# Antibody variants against a Lentisphaerota L-dopachrome isomerase

An arginine stands out at this site on the target, an L-dopachrome isomerase from Lentisphaerota. It sits beside a tyrosine in a helix, near loops bearing several nonpolar side chains. All statements about binding rest on prediction: structures and outcomes are computed, not measured.

Target sequence: MPLVKVETSVSCDAALKEKIIKALSRICAEETGKPERYVAVVFENDAMISFGGELCSGAWVEVRGIGGLDGKVNQKISHAVCTLLNKELGIATSNIYINFTNVAASDWGCNGTTFG

Starting antibody Fv: VH: EVQLLESGGGLVQPGGSLRLSCAASGFTFILFDMSWVRQAPGKGLEWVSSIFVIRGSTYYADSVKGRFTISRDNSKNTLYLQMNSLRAEDTAVYYCARGALFTGNSPDNGPVWGQGTTVTVSS VL: QAVLTQPASLSASPGASASLTCTLRSGINVGKNNIYWYQQKPGSPPQYLLRYDTDSWKQQGSGVPSRFSGSKDASANAGILLISGLQSEDEADYYCMILHNNRDVFGGGTKLTVL

Predicted complex (target, then binder):
Amino acid sequence: MPLVKVETSVSCDAALKEKIIKALSRICAEETGKPERYVAVVFENDAMISFGGELCSGAWVEVRGIGGLDGKVNQKISHAVCTLLNKELGIATSNIYINFTNVAASDWGCNGTTFG
Amino acid sequence: EVQLLESGGGLVQPGGSLRLSCAASGFTFILFDMSWVRQAPGKGLEWVSSIFVIRGSTYYADSVKGRFTISRDNSKNTLYLQMNSLRAEDTAVYYCARGALFTGNSPDNGPVWGQGTTVTVSS
Amino acid sequence: QAVLTQPASLSASPGASASLTCTLRSGINVGKNNIYWYQQKPGSPPQYLLRYDTDSWKQQGSGVPSRFSGSKDASANAGILLISGLQSEDEADYYCMILHNNRDVFGGGTKLTVL
Repeated sequence: MPLVKVETSVSCDAALKEKIIKALSRICAEETGKPERYVAVVFENDAMISFGGELCSGAWVEVRGIGGLDGKVNQKISHAVCTLLNKELGIATSNIYINFTNVAASDWGCNGTTFG
Repeated sequence: EVQLLESGGGLVQPGGSLRLSCAASGFTFILFDMSWVRQAPGKGLEWVSSIFVIRGSTYYADSVKGRFTISRDNSKNTLYLQMNSLRAEDTAVYYCARGALFTGNSPDNGPVWGQGTTVTVSS
Repeated sequence: QAVLTQPASLSASPGASASLTCTLRSGINVGKNNIYWYQQKPGSPPQYLLRYDTDSWKQQGSGVPSRFSGSKDASANAGILLISGLQSEDEADYYCMILHNNRDVFGGGTKLTVL
């Protein structure tokens, strides 16, 4: 059960957001080996972002899953996500942070219950 | 002791209808994607239809699309397959299958299949 | 072209190893897909054996002996089921499957004979 959440300072119309959401969903499924139908993506634009104390064009990304986020997978996701956001939003990859979190099944709710 | 028990198979004439049921127990039914898979006599496995937990999405093999409808009743832990406009080539054993969960490498969340119910379409 | 291709039959001796292949169609990368394996004995439903994606992302089915294992041959674009220490009860039909475009896609199956 993976989640990709992006917060960016860049303003995006609905068509661009949809394009990025679909790409993020595919990247997550391919790199985690989990079926895409379990991938949730949240995309929020127009955030105020600072890195190193300076306001900038940037992004904050959270990737969460019930297992399957190891060092090799995380490096591949980081590369693919940074490449995508640079291409589509013009954000320098040095202005993108990604946090990866493995979540216990009991801490992931769905359909009124948990996976644990 | 995960169990899937299919029922509702039988002999039916071409153009007829049947509804298959699959009673599920021993697991949290509402968290698992469910599928029907069939096997014609002497043939391999053919996926028929799936119903997903997320968004309740349904998918069908091209050979059955428009004729078959998958559904589930989560209050009864039961999966259904409504089969209309039946053809001779629909003759098969129909298996109910529980999909995997990708919550780790535990064998408890792997795919599970029922014993099957036989559908014979003959004039 | 079929999405998954399996040889129709394979024979091997008791105590030997059998390597069953599942070749993906050109344009579908084995490295991006979990390969599921099922065993079916005559008169019985299929039984789940294992799933293989990588050595760190794989699953053995409940009660499935460790002599059954999965791997991939990237150069052949194929999933592999290895059965070591073959026993007479391993004689069965073996199916591979992938999740592709929201569908469960099965191979044609391999009949394994243990002689």

Numbering is sequential along each chain. Antibody residues are marked heavy or light, and all others belong to the target. Each step mutates the best design so far, called the reference, and is compared with it.

## Heavy Leu31Tyr

Heavy Leu31, in CDR-H1, rests against Thr113 and Phe115. With tyrosine there, the design ranks far lower. No reliable binding geometry emerges, possibly because the rigid ring is too bulky for this spot.

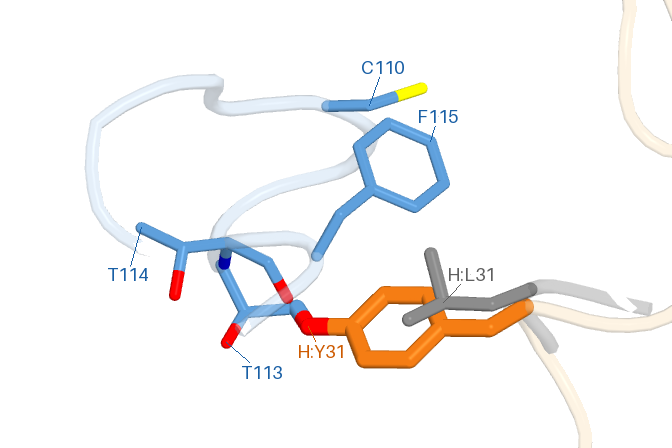
Heavy Leu31Tyr near Thr113 and Phe115, with the old side chain gray, the new one orange and target residues blue. Throughout, dashed lines are the polar contacts of just the one model drawn; some don't hold up in repeat predictions, and the text doesn't count them.

## Heavy Leu31Asn + Asp33Phe + Phe52Tyr

This step alters the same leucine, along with heavy Asp33, which forms a salt bridge with Arg37 and hydrogen-bonds to Tyr38, and heavy Phe52, which lies against Arg37. The predicted effect is strongly negative. The antibody cannot be placed with confidence. Losing the charge pair may contribute, but no single mutation can be blamed.

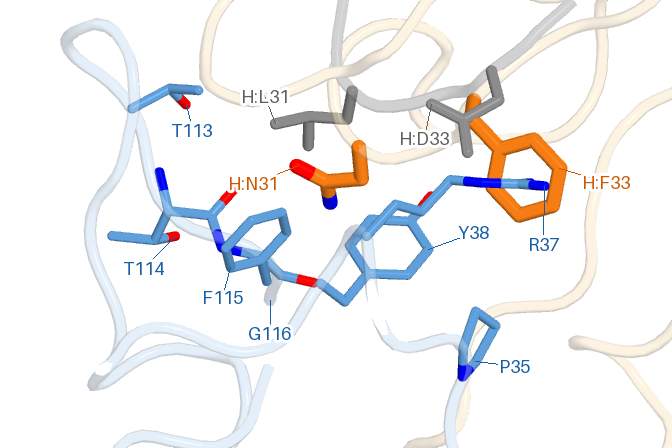
Heavy Leu31Asn + Asp33Phe with Arg37, Tyr38, Thr113 and Phe115.

## Light Asn34Gln

Light Asn34, in CDR-L1, hydrogen-bonds to the backbone of Gly33. Lengthening it to glutamine is predicted to be damaging. The resulting complex is uncertain, though the extra methylene may carry the amide past its partner.

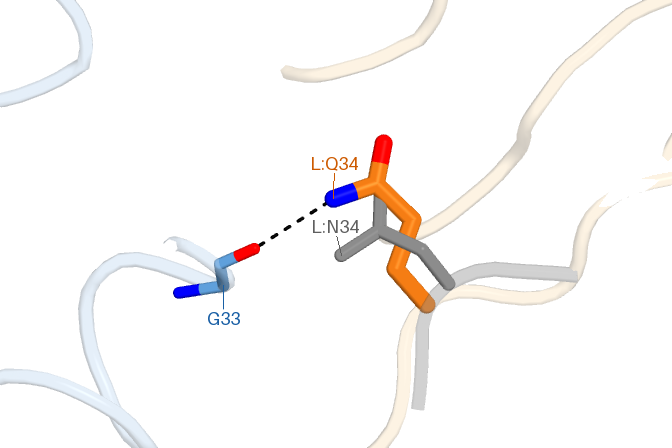
Light Asn34Gln beside Gly33.

## Light Asp53Tyr

Light Asp53, in CDR-L2, only grazes Gly33. The tyrosine variant ranks higher and becomes the reference. Tyrosine covers Gly33 and hydrogen-bonds to the Glu30 backbone, while light Trp57 also gains contact with Gly33. The longer side chain probably spans a gap that aspartate leaves open.

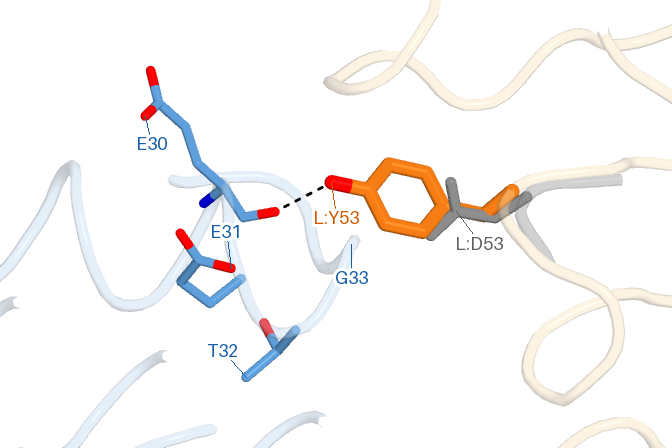
Light Asp53Tyr alongside Glu30 through Gly33.

## Heavy Val53Phe

Heavy Val53, in CDR-H2, makes marginal contact with Cys110 and Asn111. Phenylalanine is predicted to be advantageous and is carried forward. Its ring settles among Met1, Tyr38, Cys110 and Phe115, apparently filling a largely nonpolar hollow. Heavy Asp33 and heavy Ile54 now also press against Tyr38.

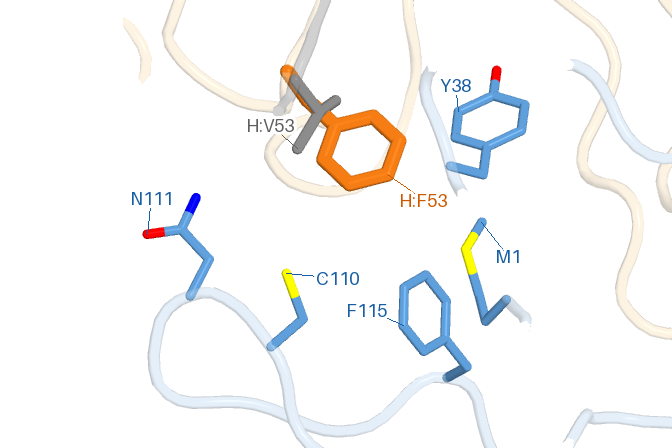
Heavy Val53Phe among Met1, Tyr38, Cys110 and Phe115.

## Heavy Ile54Glu

Glutamate replaces heavy Ile54, the CDR-H2 residue now touching Tyr38. The variant ranks far below the reference. Glutamate finds no stable partner, and heavy Ile30, heavy Phe53 and light Trp57 lose their packing with Thr113, Phe115 and Gly33, respectively. A charge here may unsettle the wider interface.

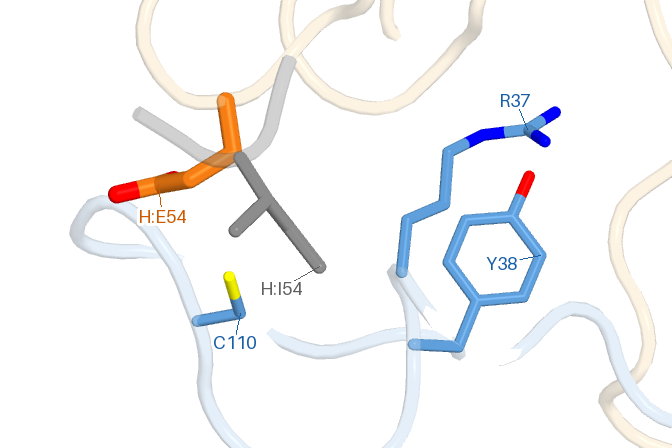
Heavy Ile54Glu near Arg37, Tyr38 and Cys110.

## Heavy Ile54Leu

The same isoleucine, lying against Tyr38, becomes leucine. This mutation is predicted to be tolerated, and the reference stands. Leucine keeps the contact, suggesting that nonpolar character matters more than branching.

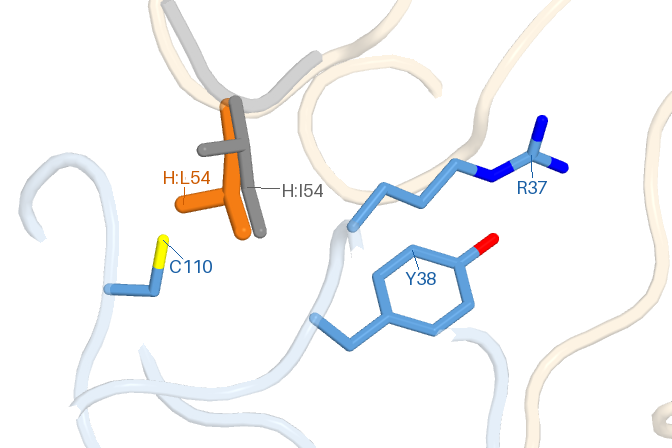
Heavy Ile54Leu beside Arg37, Tyr38 and Cys110.

## Heavy Ile30Arg

Heavy Ile30, in CDR-H1, touches Asn111 and Thr113, and its backbone hydrogen-bonds to Asn111. Arginine leaves the ranking essentially unchanged and is not retained. It preserves these contacts and adds a hydrogen bond to the Asn111 backbone, whose benefit may be offset by restraining a flexible side chain.

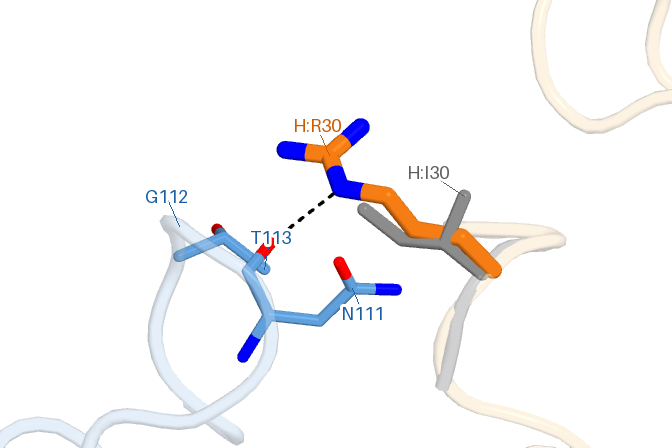
Heavy Ile30Arg with Asn111, Gly112 and Thr113.

## Light Leu99Asp

Light Leu99, in CDR-L3, leans on Pro35. The predicted effect of aspartate is positive, and it joins the reference. A salt bridge with Arg37 replaces the proline contact, and light Asn102 gains a hydrogen bond to that arginine. Pairing the charge seems worth more than the lost packing.

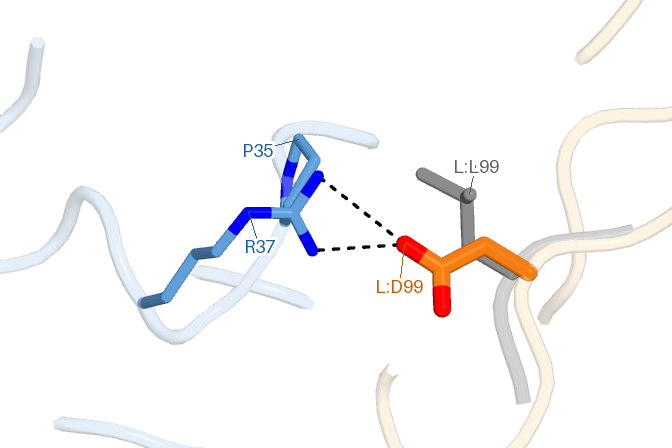
Light Leu99Asp near Pro35 and Arg37.

## Heavy Ile54Glu with light Asp99 present

In the updated reference, heavy Ile54 only brushes Arg37, Tyr38 and Cys110. Glutamate again ranks lower. It scarcely reaches Arg37 or Tyr38 and forms no salt bridge. The contacts explain little, although an unpaired charge near the interface could be costly.

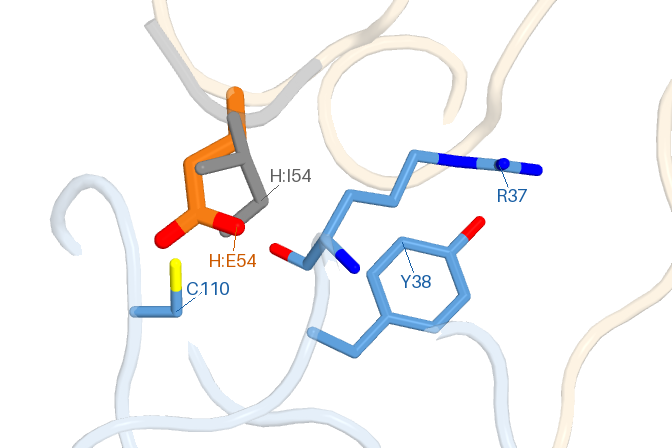
Heavy Ile54Glu with Arg37, Tyr38 and Cys110.

## Heavy Phe53Leu

Heavy Phe53 contacts Met1, Tyr38, Cys110 and Phe115. Leucine ranks about level with it, so phenylalanine stays. Leucine lies against Cys110, Asn111 and Phe115, which suggests that a nonpolar side chain larger than valine suffices without being aromatic.

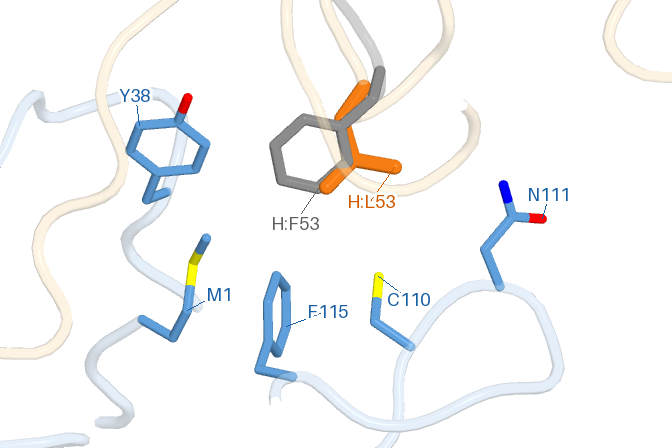
Heavy Phe53Leu among Met1, Tyr38, Cys110, Asn111 and Phe115.

## Heavy Asp33Leu

Heavy Asp33, the CDR-H1 partner of Arg37 and Tyr38, now changes alone, to leucine. The mutation is predicted to be damaging. Leucine hardly meets either residue. Tyr38 gains packing from heavy Phe52 and a hydrogen bond from the backbone of heavy Ala100, but these apparently cannot replace the carboxylate's interactions.

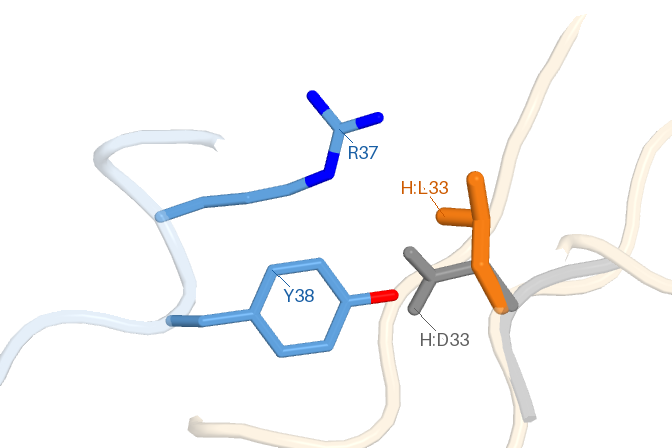
Heavy Asp33Leu beside Arg37 and Tyr38.

## Heavy Thr103Asp

Heavy Thr103, in CDR-H3, sits against Ile66 and Phe115. The predicted effect of aspartate is neutral, and it is not adopted. It retains Ile66 but loses Phe115, perhaps compensated by a new hydrogen bond between the backbones of heavy Gly104 and the target's Ile66.

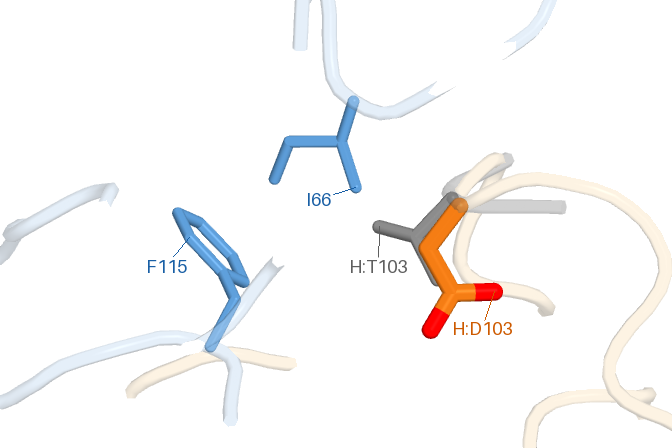
Heavy Thr103Asp with Ile66 and Phe115.

## Heavy Ile54Val

Valine shortens heavy Ile54, which is still in glancing contact with Arg37, Tyr38 and Cys110. The design ranks about the same, leaving the reference unchanged. Valine skims Arg37 and Tyr38, consistent with a position that accepts various aliphatic shapes.

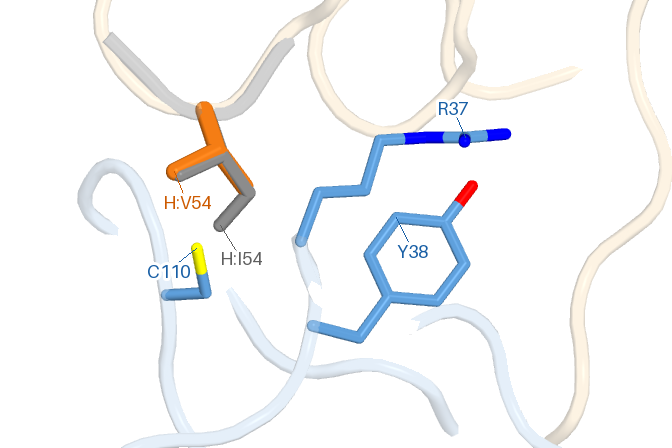
Heavy Ile54Val near Arg37, Tyr38 and Cys110.

## Heavy Leu31Met + heavy Thr103Leu + light Trp57Asn

Heavy Leu31 now touches Cys110, Thr113 and Phe115, and heavy Thr103 touches Ile66 and Phe115. Light Trp57, in CDR-L2, hydrogen-bonds to the Thr32 and Gly33 backbones and lies against Gly33, Lys34 and Gly68. With methionine, leucine and asparagine in their respective places, the design ranks higher and becomes the reference.

Both heavy positions keep their partners, light Asn57 retains only the Thr32 bond, and heavy Ile30 loses its packing against Asn111. A better nonpolar fit around Phe115 is plausible, but the contacts do not explain the gain, and no mutation can be credited alone.

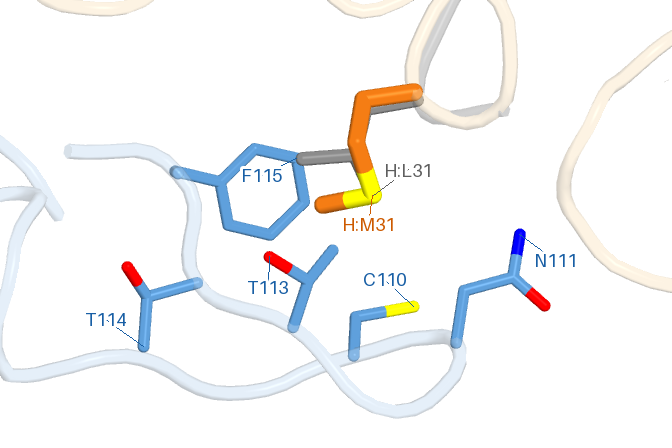
Heavy Leu31Met with Cys110, Thr113 and Phe115.

## The resulting design and the target's preferences

This last reference is the best design overall and ranks far higher than the start. It carries heavy Leu31Met + Val53Phe + Thr103Leu and light Asp53Tyr + Trp57Asn + Leu99Asp, and its interface is predicted with confidence.

Final sequence: VH: EVQLLESGGGLVQPGGSLRLSCAASGFTFIMFDMSWVRQAPGKGLEWVSSIFFIRGSTYYADSVKGRFTISRDNSKNTLYLQMNSLRAEDTAVYYCARGALFLGNSPDNGPVWGQGTTVTVSS VL: QAVLTQPASLSASPGASASLTCTLRSGINVGKNNIYWYQQKPGSPPQYLLRYYTDSNKQQGSGVPSRFSGSKDASANAGILLISGLQSEDEADYYCMIDHNNRDVFGGGTKLTVL

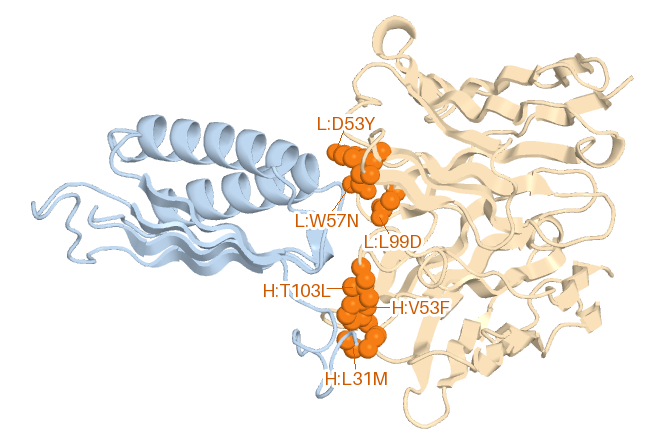
The final complex, with the target pale blue, the antibody pale orange and side chains that differ from the start as orange spheres.

The predictions favor carboxylates at heavy 33 and light 99, both paired with Arg37. Across Tyr38, Cys110 and Phe115 they favor nonpolar side chains: phenylalanine or leucine at heavy 53, isoleucine, leucine or valine at heavy 54, and methionine or leucine at heavy 31. Heavy 103, beside Ile66, appears more permissive. The backbone from Glu30 to Gly33 suits hydrogen-bonding groups of suitable reach, namely tyrosine at light 53 and asparagine at light 34.

They disfavor tyrosine at heavy 31, glutamate at heavy 54, a longer amide at light 34, and exchanging the charge at heavy 33 for a hydrophobic side chain.